Biochemist: The target is a DUF86 domain-containing protein from Caulobacter: MLKSERDAELRLDDILQAIERIRSYVSGADFARFEGEAMLFDAVSMNVLVIGESIGRLPDRLKDRLGALPWRGMVAVRNLVAHGYPELDAKIVWDIATTRLDALEAVIAPMLAEVRNP

The starting minibinder is: MLEDLTDSELLQEATSRMYELEAYGPGNPALARELREAVEEMERRFDTISDEVVREQGRELVEDFEEMEAAQ

This is the structural model for those sequences.
């Protein structure tokens, strides 16, 4: 396996693992609980950051396959978390965590399978 | 007033506008104009932004915006 393919495999796997963690964390929660519980907010936000960083490190040929997903905005989310606008951060983080992950997984999982079984 | 925002606040505003455009308004010219305004203000400041993280994140956001515009 080429070094570039191993790097892509790692990023794709990181994305899928972060998706699983976020789903576990937000199970049974609503926005009010998410916004009001600092530990929940921090845990979800950390995994949203992992997703964004991992997408940003994918080669362009894989990014081109992300289609209509708001992936540039997902990459940029670190700009919001690092600079302390919790209410604004909370709405965008929550949107990613609750409305975008299924579509993201549907694209990322086949990519990972392809890299592992060329 | 974008001119009144600190460099960090401007980066956050541009980030929010980018997410809104991608997530809810692909092809919406008003959202594209609002994002472009934030990008242009950030470009005017690049030489004076002292925080390296803010400058790097701003440069990346501007590059992504330019790619989005080129794809239209």
């Amino acid at each position: 396996m080429l070094k570039s393919e191993r790097d892509a495999e790692l990023r794709l796997d990181d994305i899928l693992q972060a998706i699983e963690r976020i789903r576990s964390y937000v199970s049974g929660a609503d926005f009010a609980r998410f916004e009001g519980e600092a530990m929940l907010f921090d845990a979800v936000s950390m995994n949203v950051l992992v997703i964004g960083e991992s997408i940003g490190r994918l080669p362009d040929r894989l990014k081109d396959r992300l289609g209509a997903l708001p992936w540039r905005g997902m990459v940029a989310v670190r700009n919001l978390v690092a600079h302390g606008y919790p209410e604004l951060d909370a709405k965008i983080v929550w949107d990613i965590a609750t409305t975008r992950l299924d579509a993201l997984e549907a694209v990322i999982a086949p990519m990972l399978a392809e890299v592992r079984n060329p | 007033m974008l001119e009144d925002l600190t460099d960090s606040e401007l980066l956050q505003e541009a980030t929010s506008r980018m997410y809104e455009l991608e997530a809810y308004g692909p092809g919406n010219p008003a959202l594209a104009r609002e994002l472009r305004e934030a990008v242009e203000e950030m470009e005017r400041r690049f030489d004076t932004i002292s925080d390296e993280v803010v400058r790097e994140q701003g440069r990346e956001l501007v590059e992504d915006f330019e790619e989005m515009e080129a794809a239209q």

Structural biologist: Every structure and binding effect here is a computed estimate, presumably reasonable but not measured.

Biochemist: Does Thr15Ser hurt binding?

Structural biologist: No, it is predicted to help, and this mutant becomes the reference. In the binder's first helix, serine keeps the hydrogen bond to target Asn79 and still touches Ala76 and Leu80. Binder Met18 now reaches target Ala76, so losing a methyl group may let the helix settle closer.

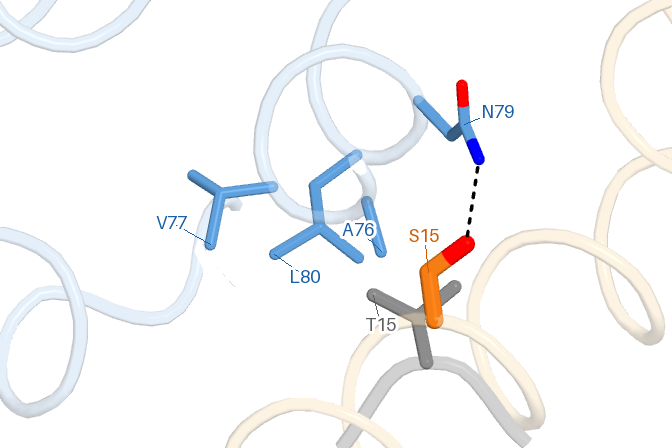
Thr15Ser, with the old side chain gray, the new one orange, and target Ala76, Asn79 and Leu80 blue. In every panel, a dashed line is a polar contact in that particular model; the text follows the consensus of the predictions, so the two can differ.

Biochemist: What does Gln12Arg do to complex formation?

Structural biologist: It is predicted to have little effect, so the reference stays. Either side chain lies against target Leu80 from the first helix, and the added charge finds no partner.

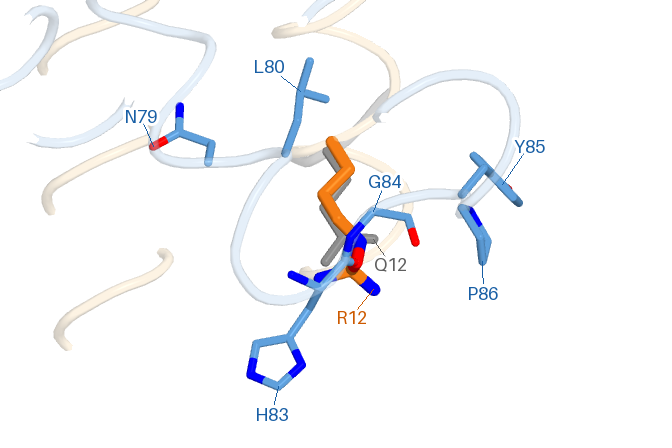
Gln12Arg with target Leu80, His83 and Gly84.

Biochemist: Does the Met18Glu mutant bind more tightly than the reference?

Structural biologist: No, far less tightly, by prediction. Methionine in the first helix rests against target Arg72 and Ala76, whereas glutamate only grazes them. This patch probably needs a nonpolar side chain.

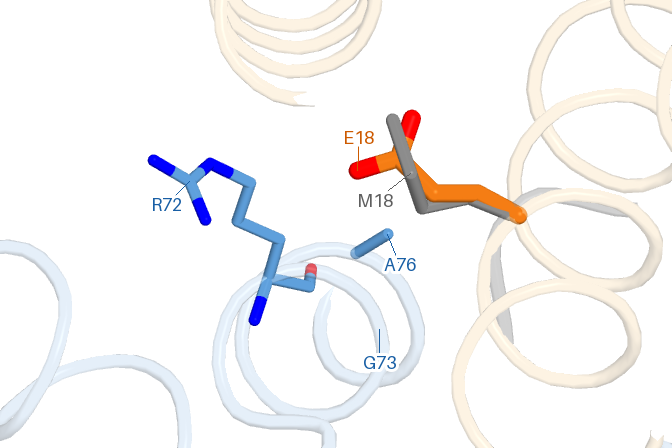
Met18Glu with target Arg72, Gly73 and Ala76.

Biochemist: Would I regret ordering Gln12Trp?

Structural biologist: Not really; predicted binding is about the same. Tryptophan keeps the contact with target Leu80 and adds Gly84, but the extra surface brings no clear benefit, so glutamine stays.

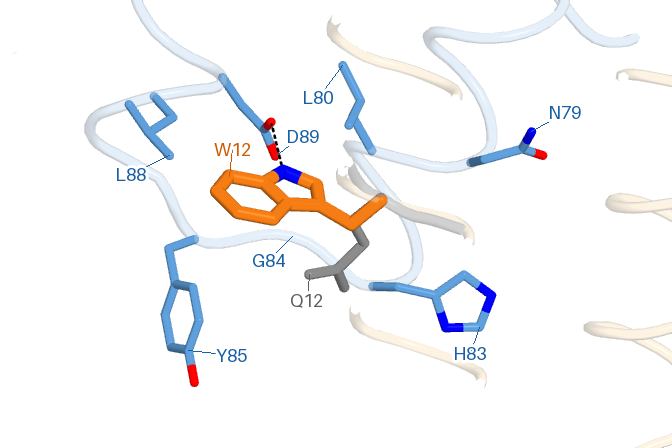
Gln12Trp with target Leu80, His83 and Gly84.

Biochemist: Does Gln57Phe hurt binding?

Structural biologist: No, modelled binding is essentially unchanged. From the binder's third helix, the ring touches target Asn79, as glutamine does, and also Arg78. The swap is tolerated but not kept.

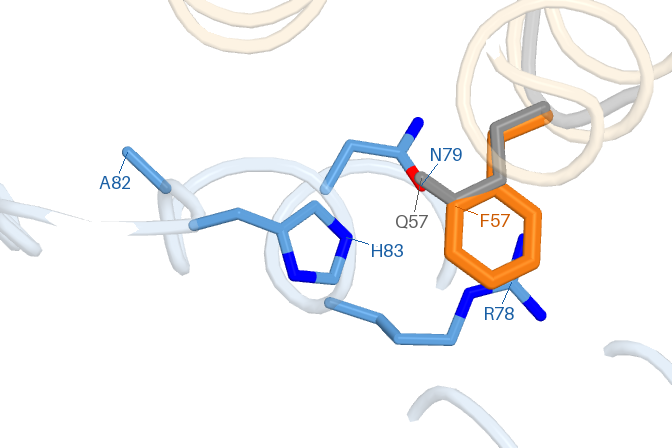
Gln57Phe with target Arg78, Asn79 and His83.

Biochemist: What do you predict for complex formation with Tyr19Glu?

Structural biologist: It is predicted to be strongly disfavored. This first-helix tyrosine nestles among target Pro70, Gly73, Val77, Ile92 and Ile96 and hydrogen-bonds to Asp95. The mutant cannot be placed reliably, so its contacts are unknown, but a carboxylate plausibly suits neither a greasy pocket nor an acidic neighbor.

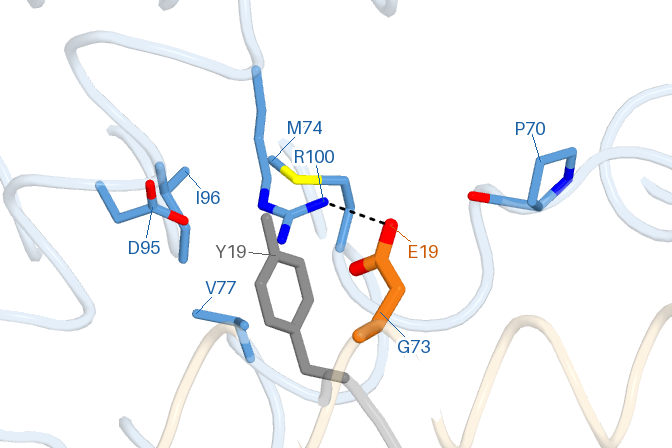
Tyr19Glu with target Pro70, Val77, Asp95 and Ile96.

Biochemist: Does Glu22Arg bind more tightly than the reference?

Structural biologist: No, it is expected to bind much less tightly. Glutamate, late in the first helix, hydrogen-bonds to the backbone of target Trp71, Arg72 and Gly73 and forms a salt bridge with Arg72. Arginine gives up those bonds and puts a positive charge beside that target arginine.

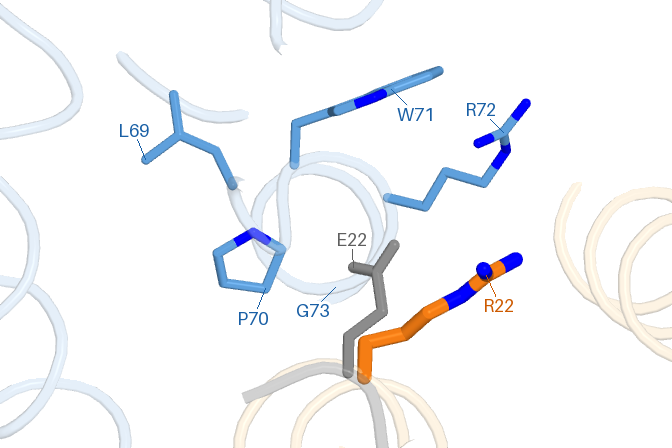
Glu22Arg with target Trp71, Arg72 and Gly73.

Biochemist: Is Glu22Phe a swap I'd regret?

Structural biologist: Probably; computed binding gets far worse. The ring still touches target Pro70 and Arg72 but cannot make glutamate's polar bonds. That suggests charge repulsion is not the only way to lose here.

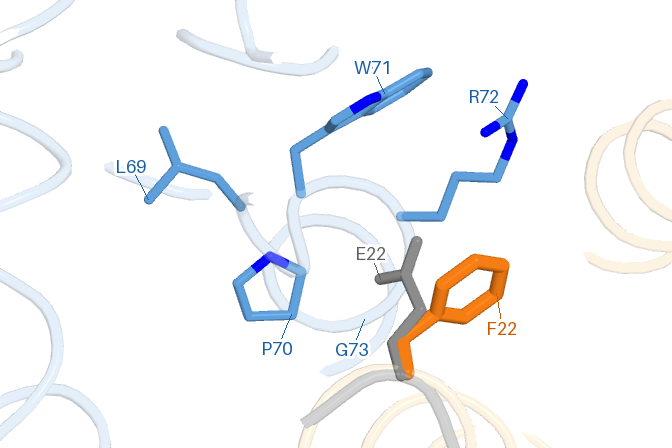
Glu22Phe with target Pro70, Arg72 and Gly73.

Biochemist: Does Met18Arg hurt binding?

Structural biologist: Yes, predicted binding suffers badly. Arginine retains methionine's contacts with target Arg72 and Ala76, but brings like charges together. With glutamate also faring poorly, the position appears to prefer an uncharged chain.

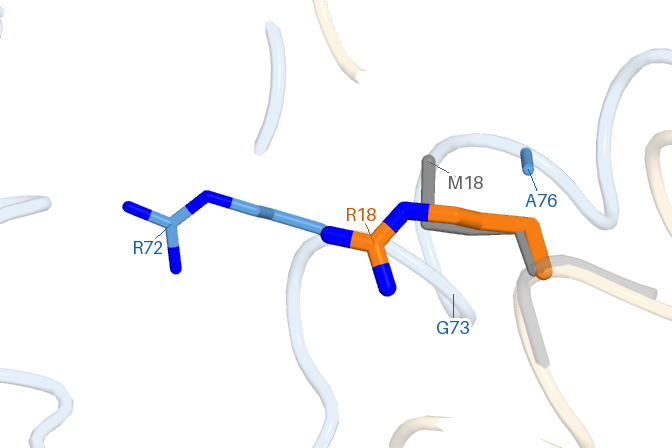
Met18Arg with target Arg72, Gly73 and Ala76.

Biochemist: How does Glu22Leu affect complex formation?

Structural biologist: It is predicted to be disfavored, though less severely than with arginine or phenylalanine. Leucine also loses the hydrogen bonds to the target backbone. New contacts with target Ala68 and Leu69 may partly compensate.

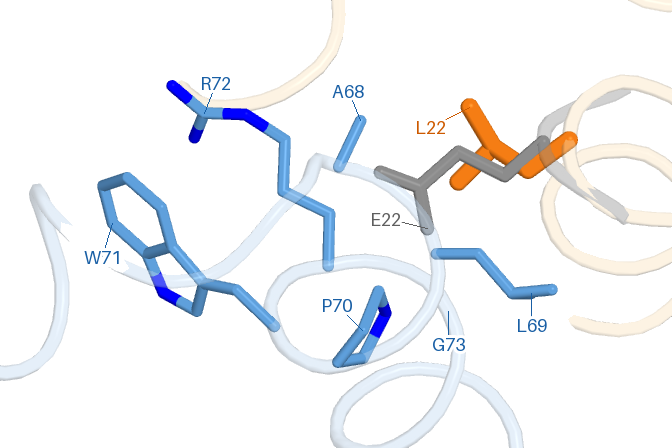
Glu22Leu with target Ala68, Leu69 and Arg72.

Biochemist: Is the Gln57Ile mutant a tighter binder than the reference?

Structural biologist: No, it is modelled as far weaker. Isoleucine still meets target Asn79 and adds His83, while binder Glu22 loses its bond to the backbone of target Trp71. Since phenylalanine is tolerated, branching near the backbone may be what disturbs the fit.

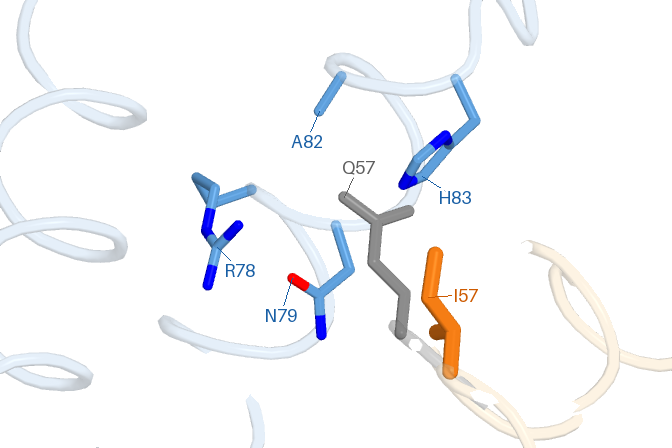
Gln57Ile with target Arg78, Asn79 and His83.

Biochemist: Would I regret ordering Asp64Asn?

Structural biologist: No, it improves predicted binding and joins Thr15Ser in the reference. In the third helix, both residues lean on target Arg72 and hydrogen-bond to it through their own backbone. The swap removes a negative charge, but the unchanged contacts don't explain the gain.

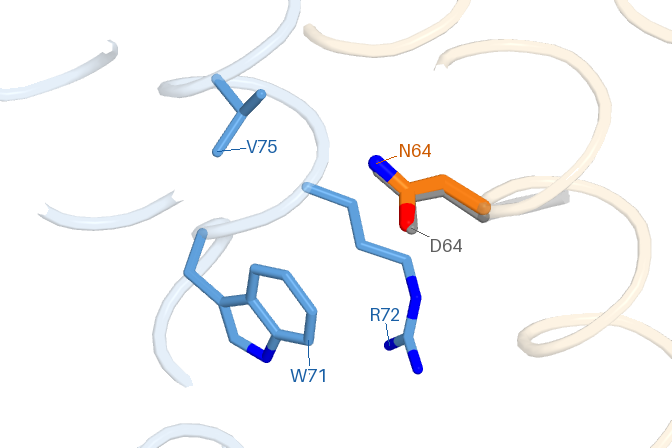
Asp64Asn with target Trp71, Arg72 and Val75.

Biochemist: Does Ser15Leu hurt binding?

Structural biologist: Yes, a large loss is predicted. Serine hydrogen-bonds to target Asn79 and the backbone of Ala76, whereas leucine touches only Leu80. Binder Leu11, Gln12 and Met18 lose contacts too, as though the bulk pushes the helix away.

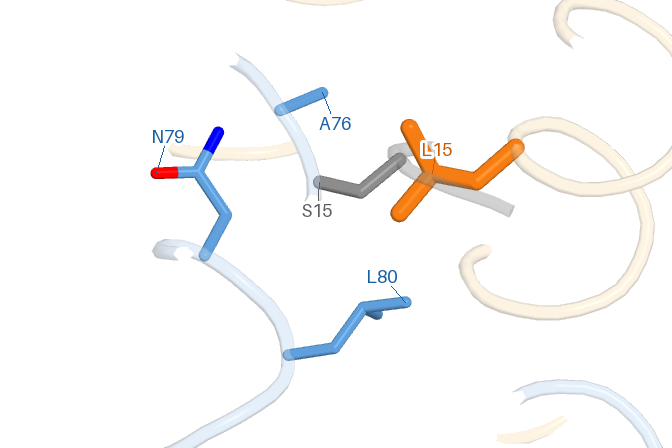
Ser15Leu with target Ala76, Asn79 and Leu80.

Biochemist: What is the outlook for complex formation with Glu13Asp?

Structural biologist: It is predicted to be essentially unaffected, and glutamate stays. Neither acid makes a lasting contact with the target from this first-helix position, so length probably matters little.

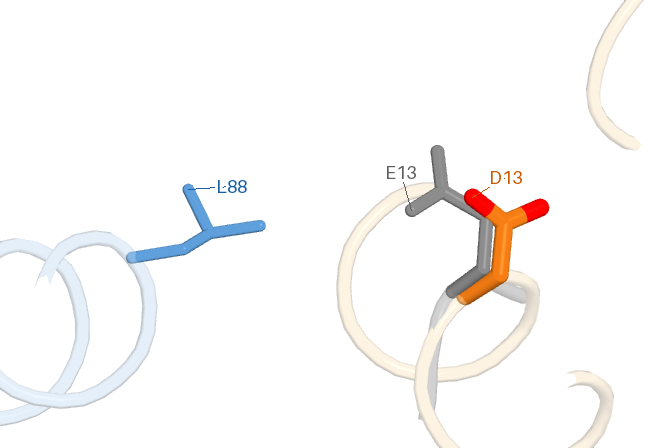
Glu13Asp with target Leu88.

Biochemist: Does Ser15Thr bind more tightly than the reference?

Structural biologist: No, restoring threonine is computed to weaken binding greatly. The hydrogen bond to target Asn79 survives, but the one to the Ala76 backbone goes, and binder Met18, Tyr19 and Glu22 each lose some contact. Even an extra methyl seems too much here.

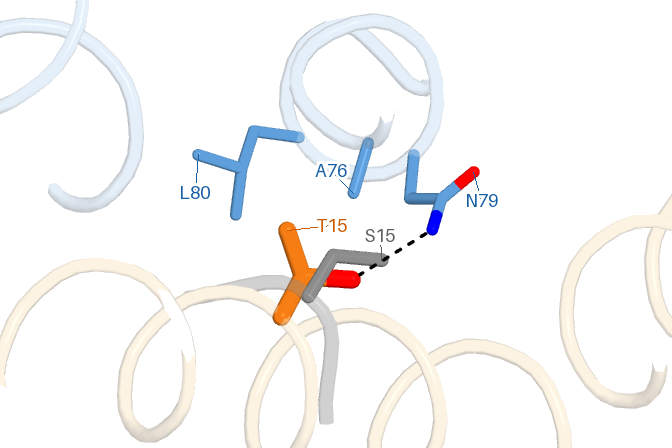
Ser15Thr with target Ala76, Asn79 and Leu80.

Biochemist: Is Glu67Trp an order I'd regret?

Structural biologist: Not really; expected binding hardly changes, and the swap is not kept. This third-helix position trades a salt bridge with target Arg72 for packing against target Asp60, Lys63, Trp71 and Arg72, apparently an even exchange.

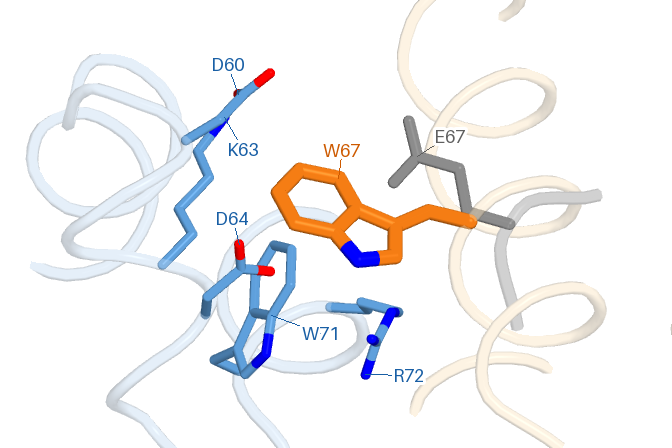
Glu67Trp with target Asp60, Lys63, Trp71 and Arg72.

Biochemist: Does Asn64Gln hurt binding?

Structural biologist: Yes, severely, in the prediction. Glutamine still touches target Arg72, but the hydrogen bond from the binder backbone disappears. The longer amide may reposition that arginine, which now forms a salt bridge with binder Glu22.

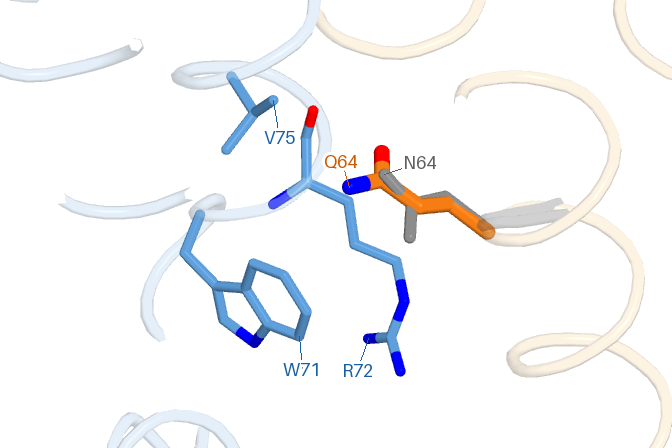
Asn64Gln with target Trp71, Arg72 and Val75.

Biochemist: What does Val54Ile do to complex formation?

Structural biologist: It is predicted to be favored, and this mutant becomes the reference. Both side chains only brush target His83 from the third helix. However, binder Gln12 gains a hydrogen bond to the His83 backbone and contact with target Gly84, while binder Ser16 meets target Leu80. The benefit may therefore be indirect.

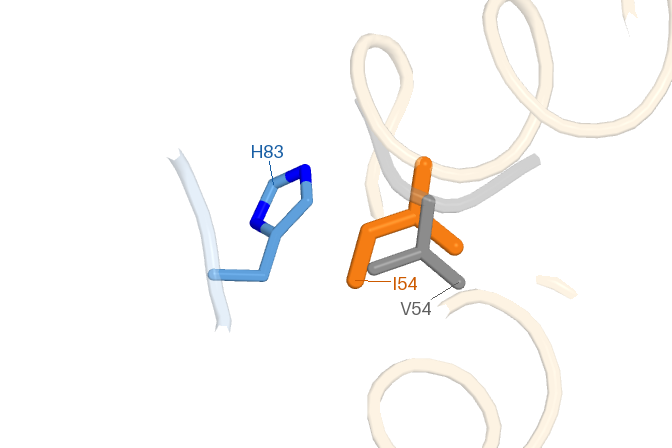
Val54Ile with target His83.

Biochemist: Which design comes out best overall?

Structural biologist: Thr15Ser/Val54Ile/Asp64Asn, which has a confidently modelled interface and is predicted to bind far better than the starting design: MLEDLTDSELLQEASSRMYELEAYGPGNPALARELREAVEEMERRFDTISDEVIREQGRELVENFEEMEAAQ

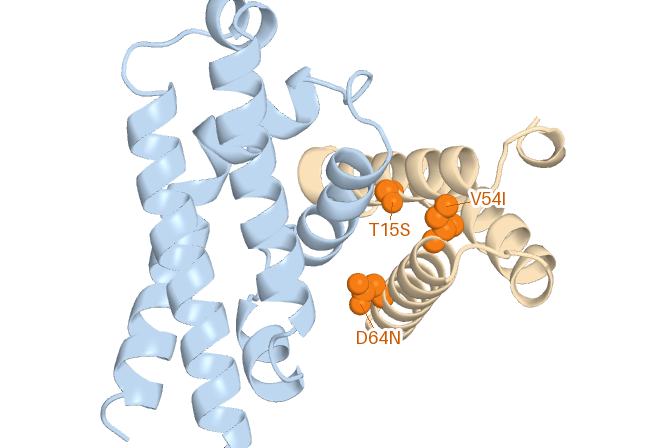
The whole final complex, with the target pale blue, the binder pale orange and the Thr15Ser/Val54Ile/Asp64Asn side chains as orange spheres.

Biochemist: So what does this target want from a binder?

Structural biologist: The predictions favor a closely seated first helix. That means a small serine at binder position 15, bonding to target Ala76 and Asn79, and a nonpolar methionine at 18, against target Arg72 and Ala76. Binder Tyr19 fills a hydrophobic pocket and reaches target Asp95, while binder Glu22 accepts hydrogen bonds from the target backbone around Arg72.

In the binder's third helix, they favor isoleucine at 54 and asparagine at 64, for less certain reasons. Binder positions 12, 13 and 67 tolerate the swaps tried without gaining from them. The predictions argue against extra bulk at 15, charge at 18, an acid at 19, replacing the carboxylate at 22, isoleucine at 57 and the longer amide at 64.